# Substitutions at the interface of an antibody Fv with AcpK

The target was the polyketide biosynthesis acyl carrier protein AcpK from Gammaproteobacteria: MNKDDILELIIKHAREVLPSLDDRALAGTDSLRDLGANSMDRSEIVMMTLETLDIDMPLAETIKASNMGELAALLADRKAGTPA

The starting binder was an antibody Fv: VH: EVQLVQSGAEVKKPGSSVKVSCKASGYTLTIPSSSWVRQAPGQGLEWMGEINLVFGAAYYAQKFQGRVTITADESTSTAYMELSSLRSEDTAVYYCARDDGGRGANAYWGQGTLVTVSS VL: NFMLTQPHSVSESPGKTVTISCTRSSGRIFKSNVQWYQQRPGSAPTTVIYRNTDRASGVPDRFSGSIDSSSNSASLTISGLKTEDEADYYCQSDDNSTDANVFGGGTKLTVL

Folding the sequences together gives this model.
């Protein structure tokens, strides 16, 4: 899966955790924090995404991504077997 | 049917520390977060901090930064809040609260622990 | 980094409707979700509303939450007031820039 596929997955899980986003256009430049996700919402979205991608990594490493596109890029890199 | 049971009331002297425990019973939660909120007599609720066990990160209110430490032991489903350098204004009921696994559902609240700080 | 301001007290008669306001001092109210908690005297808080409008399990539908962007506020509305609704009510939201929770000052509801 490439970055764009992973971004769409992150968006899908974000809508599942925050149904209020269903009618909103979302892009990689959007921050989950700015979309209204608190720390619990963000950790749930990340966990759901890692489970779907079958990635085993320390979840704390995902905190450094400042938006969904950066998160997608980080996960794409990890999926390619190049650990940070 | 998650229940949060907190440790018993404590009487402390100024300058000492207190560590309050909060044990969850019922299910094993997959995404535990533990928040700590206090209430001084006759006053409102005041957030102290939380721990997010998925991220392994603790977040603290600026007022308590440097005096509060929130930890958890996942093997016993127990969260802890330690407040140091106690003052008389730290006299309050201390509550723990938890999310029910990230569904945006209710926090479960402990029964509260009275901490009295007097000389 | 912001405050949530609630009226100190409100009162209304049984069977009537009351609205408790929660005004955010800086930043937009819709930037984070608002929760509402009920605390009866001598008891721990319980959650009434989460994510602006969603009722917690077991909360009757006469409790409702809303957001008003123009006044930068959230509201808890309780219709068909009952004497058991007499409690303190707190709004709470998140400062997602610092991952801090912010509580309003609380509102004492009296049912006369």
């Amino acid at each position: 899966m490439n970055k764009d596929d992973i971004l769409e997955l992150i968006i899908k899980h974000a809508r599942e955790v925050l149904p209020s986003l269903d009618d909103r256009a979302l892009a990689g430049t959007d921050s989950l924090r700015d979309l209204g996700a608190n720390s619990m919402d963000r950790s749930e979205i990340v966990m759901m995404t890692l489970e779907t991608l079958d990635i085993d990594m320390p979840l704390a490493e995902t905190i450094k991504a400042s938006n969904m596109g950066e998160l997608a890029a980080l996960l794409a890199d990890r999926k390619a077997g190049t650990p940070a | 049917e998650v229940q949060l049971v907190q440790s018993g009331a404590e009487v402390k002297k100024p300058g000492s520390s207190v560590k309050v425990s909060c044990k969850a019973s019922g299910y094993t939660l997959t995404i535990p977060s533990s928040s700590w909120v206090r209430q001084a007599p006759g006053q409102g609720l005041e957030w102290m901090g939380e721990i997010n066990l998925v991220f392994g990160a603790a977040y603290y209110a600026q007022k308590f930064q440097g005096r509060v430490t929130i930890t958890a032991d996942e093997s016993t489903s127990t969260a802890y809040m330690e407040l140091s350098s106690l003052r008389s204004e730290d006299t309050a009921v201390y509550y723990c609260a938890r999310d029910d696994g990230g569904r945006g559902a209710n926090a479960y609240w402990g029964q509260g622990t009275l901490v009295t700080v007097s000389s | 980094n912001f405050m949530l301001t609630q009226p100190h007290s409100v009162s209304e008669s049984p069977g009537k409707t009351v609205t408790i306001s929660c005004t955010r001092s800086s930043g937009r109210i819709f930037k984070s979700n608002v929760q509402w908690y009920q605390q009866r005297p001598g008891s721990a808080p319980t959650t009434v509303i989460y994510r602006n409008t969603d009722r917690a399990s077991g909360v009757p539908d006469r409790f409702s939450g809303s957001i008003d962007s123009s006044s930068n506020s959230a509201s808890l509305t309780i219709s068909g007031l009952k004497t058991e609704d007499e409690a303190d009510y707190y709004c709470q939201s998140d400062d997602n820039s610092t991952d801090a929770n912010v509580f309003g000052g609380g509102t004492k509801l009296t049912v006369l």

The largely helical site comprised Glu16 to Ser20, a mostly polar stretch from Arg33 to Glu44, and a hydrophobic patch including Met47, Leu59 and Ile63. Initially, VH covered Ser39, Met40, Ser43 and that patch, while VL met Val17, Arg33, Asn38, Asp41 and Arg42.

Binder residues are labelled VH or VL and numbered sequentially along each chain; unlabelled residues belong to the target. All structures and binding effects described here were computed, and none was measured.

## 1. VH S33I/Y59S and VL N33L

When VH S33I/Y59S and VL N33L were introduced, predicted recognition of the target deteriorated sharply. In the starting design, VH Ser33 lay against Met40, VH Tyr59 rested on Ser39, and VL Asn33 grazed Leu18 and Gly36. The variant could not be placed reliably, so its contacts offered no explanation. The starting design remained the baseline.

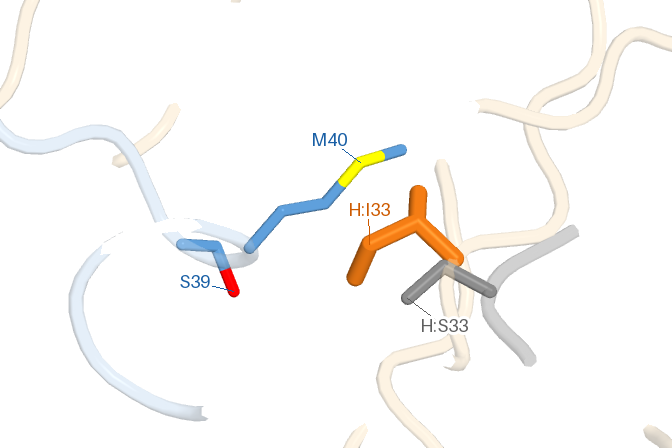
VH S33I beside Ser39 and Met40, with the old side chain gray, the new one orange and target residues blue. These views use one predicted model apiece and draw its polar contacts as dashes; some don't hold up in repeat predictions, and the text doesn't count them.

## 2. VL N96S

VL N96S emerged as a large gain for predicted binding and became the baseline. VL Ser96 kept the backbone-mediated hydrogen bonds with Arg33 and settled against the loop of Gly36, Ala37 and Asn38. Nearby, VL Lys31 gained a hydrogen bond to the Asp34 backbone, and VL Asn33 replaced VL Arg51 in bonding to the Val17 backbone. The shorter side chain probably let VL seat more closely.

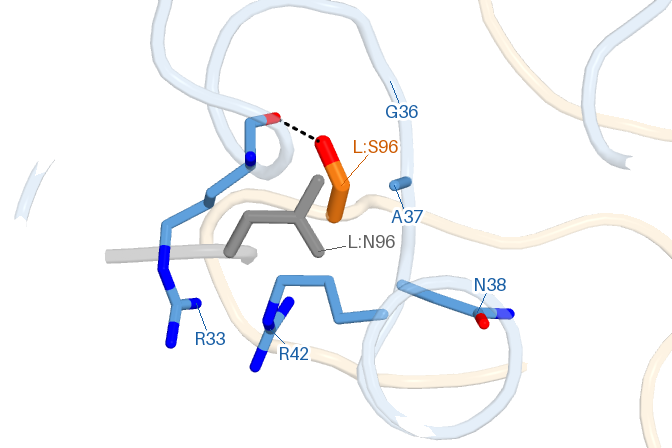
VL N96S with Arg33, Gly36, Ala37, Asn38 and Arg42.

## 3. VH P32A/S34I and VL N33P

Once VH P32A/S34I and VL N33P were made, binding was expected to decrease relative to the baseline. VH Ala32 only brushed Met40, and VH position 34 made no lasting contact in either form. VL Pro33, lacking a hydrogen-bond donor, lost the bond to Val17, while VL Arg51 lost contacts with Glu16, Val17 and Pro19. These losses plausibly outweighed new packing of VH Ile31 on Met47 and VH Phe55 on Leu59.

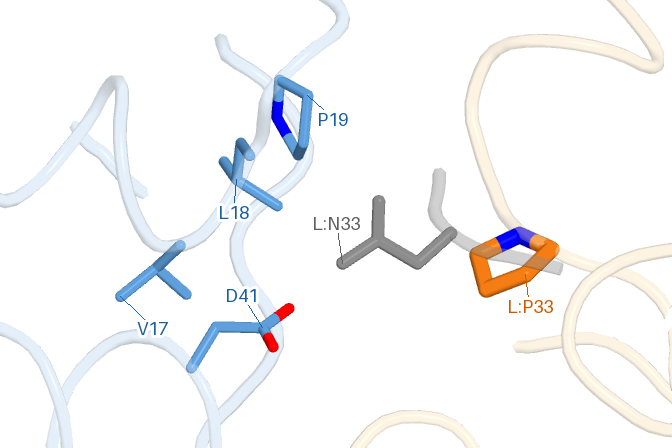
VL N33P with Val17, Leu18, Pro19 and Asp41.

## 4. VH V54L/D100E and VL A56P

With VH V54L/D100E and VL A56P, modelled affinity stayed about where it was, and the baseline was retained. The longer VH Leu54 reached Met47 in addition to Ser43 and Leu59, while the other two positions had no stable target contact before or after. VH Phe55 gained Leu59, but VL Arg51 lost its bond to the Glu16 backbone, perhaps offsetting the added packing.

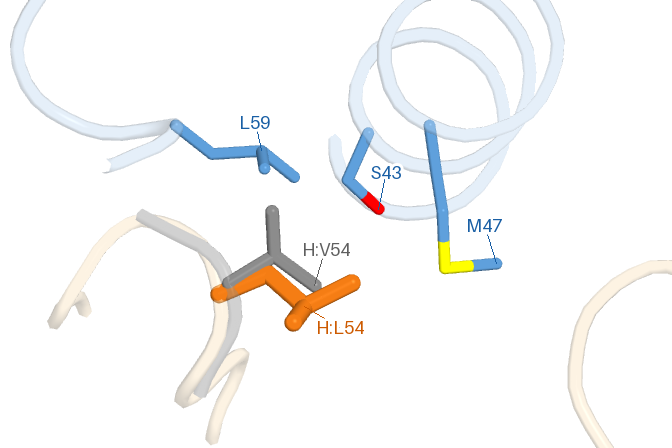
VH V54L with Ser43, Met47 and Leu59.

## 5. VH V54L/D99S and VL F30R

The binder with VH V54L/D99S and VL F30R was a stronger predicted hit and became the baseline. VH Leu54 again reached Met47, and VH Phe55 again met Leu59. VH Ser99, like the aspartate before it, scarcely touched Met40. VL Arg30 exchanged the phenylalanine's packing on Ser20 for a hydrogen bond through its own backbone.

Removing a negative charge and adding a positive one may have suited a site containing Asp34, Asp41 and Glu44, although no substitution could be credited individually.

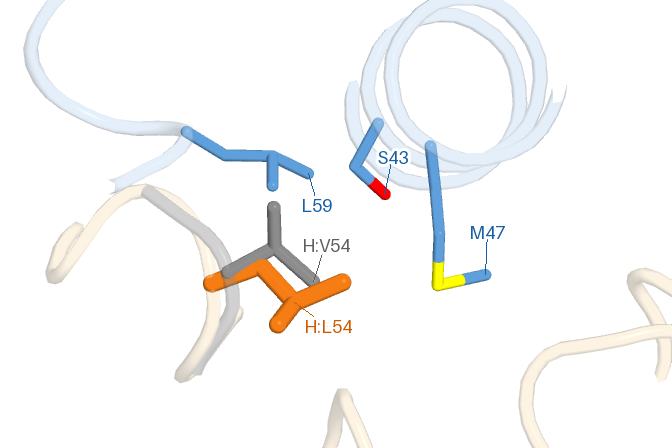
VH V54L beside Ser43, Met47 and Leu59.

## 6. VH D100E/G101I and VL N33P

When VH D100E/G101I and VL N33P were made, predicted recognition deteriorated greatly. VH position 100 still made no lasting contact, and VH Ile101 met Met47 where glycine had skimmed Glu44. VL Pro33 again forfeited the Val17 hydrogen bond, and VL Arg51 left Val17 and Pro19. The resemblance to round 3 suggested that the proline was responsible.

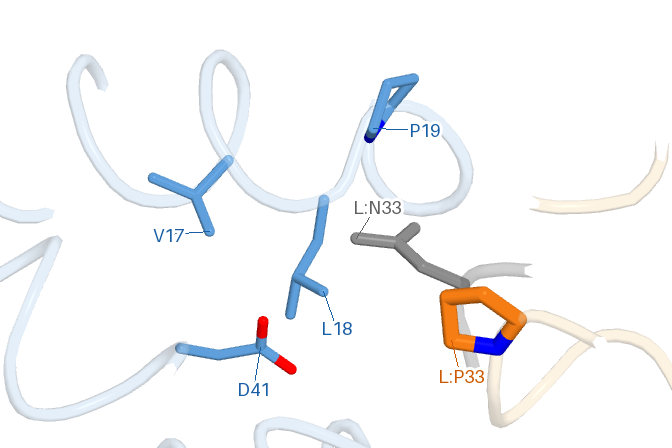
VL N33P beside Val17, Leu18, Pro19 and Asp41.

## 7. VL S96Q

VL S96Q amounted to a large loss for predicted binding. Serine had hydrogen-bonded with Arg33 and fitted against Gly36 to Asn38, whereas glutamine kept only glancing contact with Gly36 and Asn38. The binder shifted, forming some new hydrogen bonds but drawing VH Phe55 off Ser43 and Leu59. The longer side chain apparently did not fit beside the target loop.

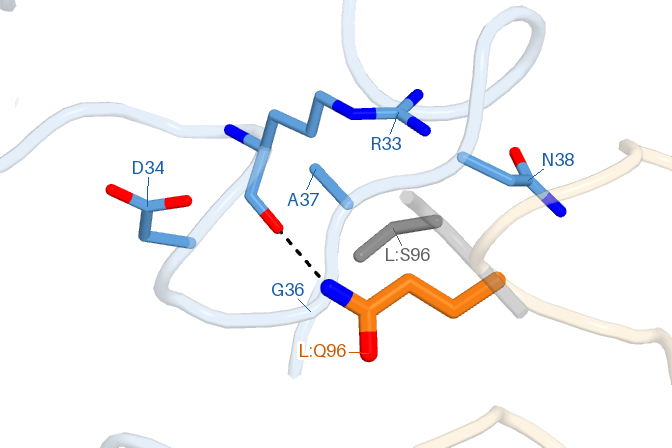
VL S96Q with Arg33, Asp34, Gly36, Ala37 and Asn38.

## 8. VL N33Y

Once VL N33Y was introduced, binding was expected to fall far below the baseline. Tyrosine lost the hydrogen bond to the Val17 backbone and merely brushed Val17 and Pro19. VL Arg51 lost its packing on both, and VL Arg30 its bond to Ser20. The bulky ring probably disturbed this whole cluster, and a new salt bridge from VH Arg103 to Asp41 did not compensate.

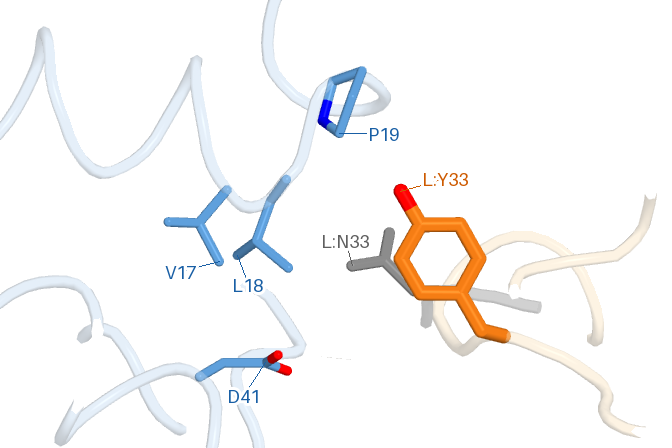
VL N33Y with Val17, Leu18, Pro19 and Asp41.

## 9. VL S96M

With VL S96M, computed affinity fell steeply. Methionine preserved the packing on Gly36 to Asn38 and the bond from its own backbone to Arg33, but lost the bond to the Arg33 backbone. VH Asn52 and VH Tyr59 also lost hydrogen bonds to Ser39, though VH Glu50 gained one. Together with rounds 2 and 7, this implied a preference for a side chain both small and polar.

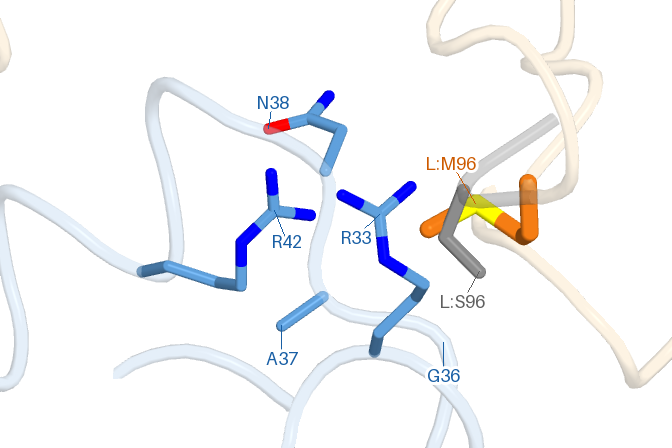
VL S96M with Arg33, Gly36, Ala37, Asn38 and Arg42.

## 10. VH G101M and VL K31M/S97W

The binder with VH G101M and VL K31M/S97W was a weaker predicted hit than the baseline. VH Met101 added packing on Glu44 and Met47. However, VL Met31 kept only Leu35, losing Gly36 and the bond to the Asp34 backbone, and VL Trp97 lay against Arg33 in place of a backbone hydrogen bond. Arg33 also lost a bond with VL Ser96 and its salt bridge with VL Asp99. Hydrophobic contact seemed a poor replacement for this polar network.

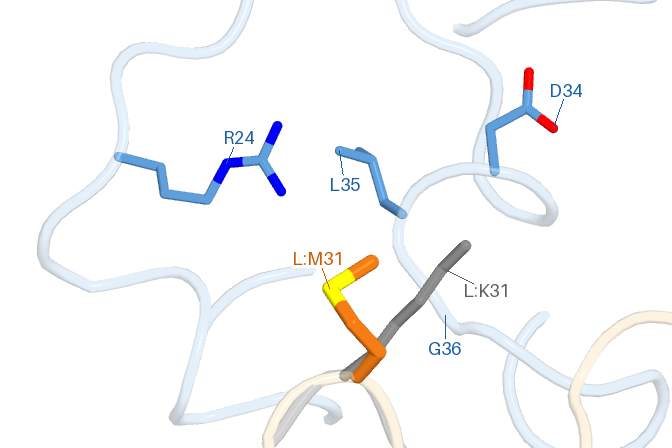
VL K31M with Arg24, Asp34, Leu35 and Gly36.

## 11. VH L54V/R103P and VL N33R

When VH L54V/R103P and VL N33R were introduced, predicted recognition deteriorated severely. VH Val54 retained the leucine's partners, and VH Pro103 sat against Glu44, which arginine had only grazed. VL Arg33 kept the Val17 bond and added a salt bridge to Asp41. Yet VL Lys31 lost Leu35 and Gly36, and VL Arg51 lost Val17. Preserving the hydrogen bond was therefore insufficient here, perhaps because the larger residue displaced its neighbours.

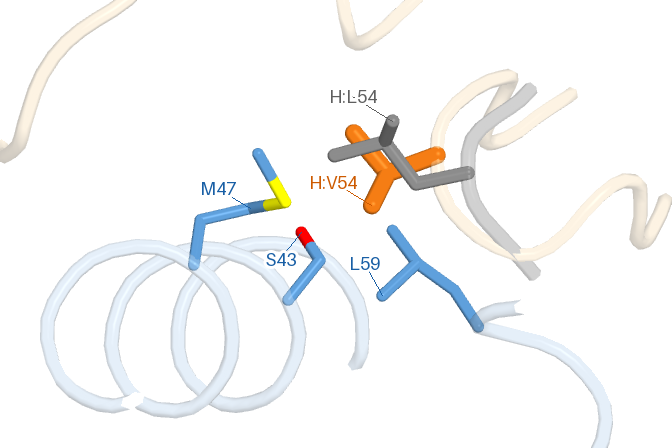
VH L54V with Ser43, Met47 and Leu59.

## 12. VH L54I/G104R and VL N33H

VH L54I/G104R with VL N33H represented a major loss for predicted binding. VH Ile54 still touched Ser43, Met47 and Leu59, but VH Arg104 lost the backbone hydrogen bond that glycine had made to Glu44. VL His33 lost the Val17 bond, and VL Arg51 again left Val17 and Pro19. Either disruption could have contributed.

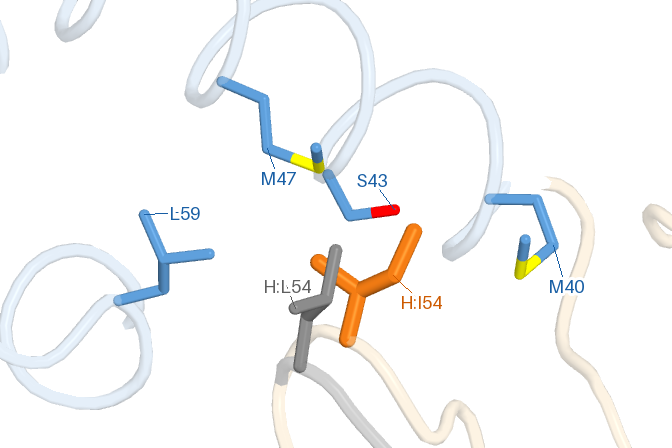
VH L54I with Met40, Ser43, Met47 and Leu59.

## 13. VH G101I

Once VH G101I was made alone, binding was expected to stay roughly level with the baseline, which was retained. Isoleucine replaced a faint Glu44 contact with packing on Met47, and the VH Gly102 backbone bonded to Glu44. These additions brought no evident benefit, but the result strengthened the case against VL N33P in round 6.

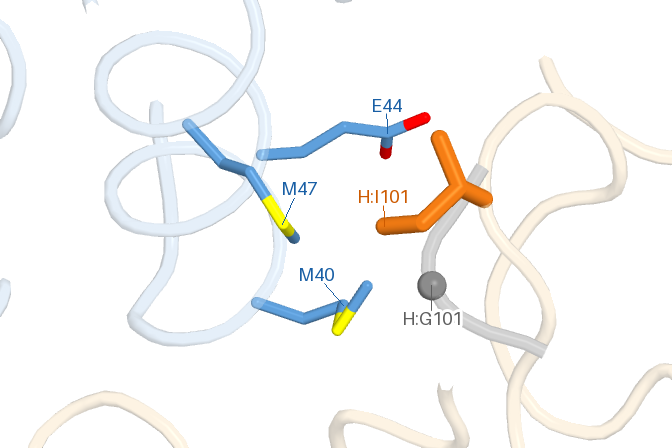
VH G101I with Met40, Glu44 and Met47.

## 14. VH L54I and VL N33S/S97R

With VH L54I and VL N33S/S97R, modelled affinity fell sharply. VH Ile54 kept the same partners, and VL Arg97 retained its backbone bond to Arg33 while adding a salt bridge to Asp34. VL Ser33, probably too short, lost the Val17 bond. VL Arg51 also left Val17, and both VH Asn52 and VH Tyr59 lost hydrogen bonds to Ser39.

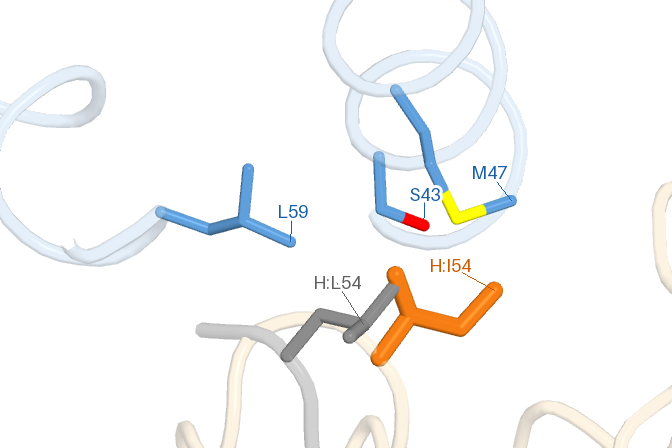
VH L54I beside Ser43, Met47 and Leu59.

## 15. VH Y59F/S99G and VL D99P

The binder with VH Y59F/S99G and VL D99P was a far weaker predicted hit. In the baseline, VH Tyr59 hydrogen-bonded to Ser39, VH Ser99 hardly touched Met40, and VL Asp99 formed salt bridges with Arg33 and Arg42 while bonding to the Ser39 backbone. Removing the carboxylate and the tyrosine hydroxyl plausibly dismantled this network, but no dependable model of the variant complex was obtained.

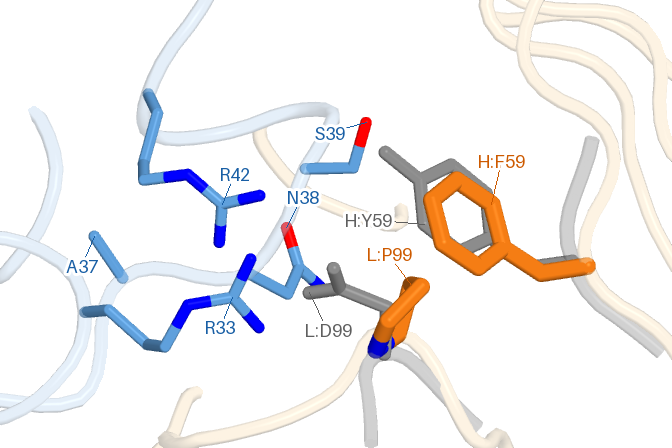
VL D99P and VH Y59F, superimposed on the earlier design's pose, with Arg33, Ala37, Asn38, Ser39 and Arg42.

## 16. VH G56E

When VH G56E was made, predicted recognition continued essentially unaltered, and the baseline was retained. Neither glycine nor glutamate engaged the target consistently, suggesting that the added charge lay outside the working interface.

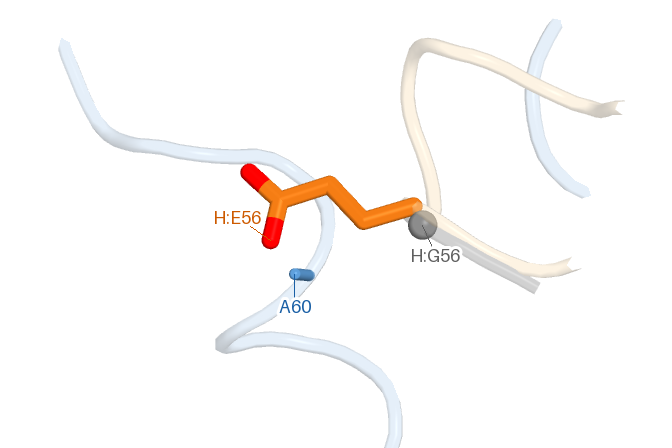
VH G56E with Ala60.

## The final design and the preferences of AcpK

The best design, from round 5, carried VH V54L/D99S and VL F30R/N96S and was predicted to bind far better than the starting Fv: VH: EVQLVQSGAEVKKPGSSVKVSCKASGYTLTIPSSSWVRQAPGQGLEWMGEINLLFGAAYYAQKFQGRVTITADESTSTAYMELSSLRSEDTAVYYCARSDGGRGANAYWGQGTLVTVSS VL: NFMLTQPHSVSESPGKTVTISCTRSSGRIRKSNVQWYQQRPGSAPTTVIYRNTDRASGVPDRFSGSIDSSSNSASLTISGLKTEDEADYYCQSDDSSTDANVFGGGTKLTVL

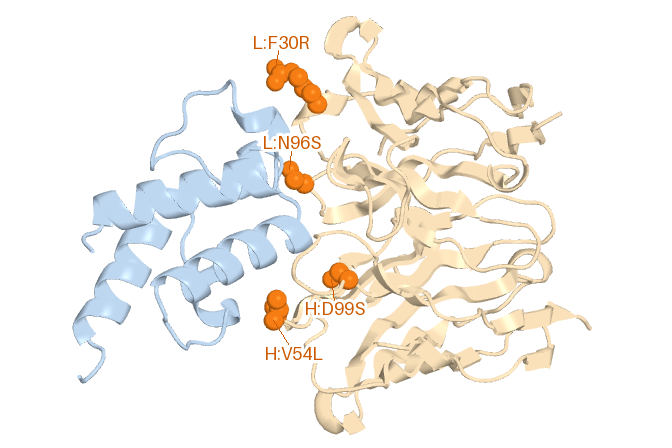
The final complex, with AcpK pale blue, the binder pale orange and side chains differing from the start as orange spheres.

The predictions favored small, closely fitted polar residues against the target backbone. Serine at VL 96, beside Arg33 and the Gly36 to Asn38 loop, far outperformed asparagine, glutamine and methionine. Asparagine was preferred at VL 33, where it bonded to Val17 and appeared to support the packing of VL Arg51. Every variant replacing it fared worse, although only tyrosine was tested alone.

The confidently modelled final interface also drew on VL Asp99 pairing with Arg33 and Arg42, VL Lys31 bonding to Asp34, VH Asn52 and VH Tyr59 bonding to Ser39, and the VH Gly104 backbone bonding to Glu44. Aliphatic VH Leu54 and aromatic VH Phe55 covered the hydrophobic patch. None of these contributions was isolated.

Isoleucine at VH 101 and glutamate at VH 56 were tolerated without gain. Overall, the predictions favored preserving the polar network, avoiding bulk at VL 33 and VL 96, and not trading established contacts for extra salt bridges or hydrophobic packing.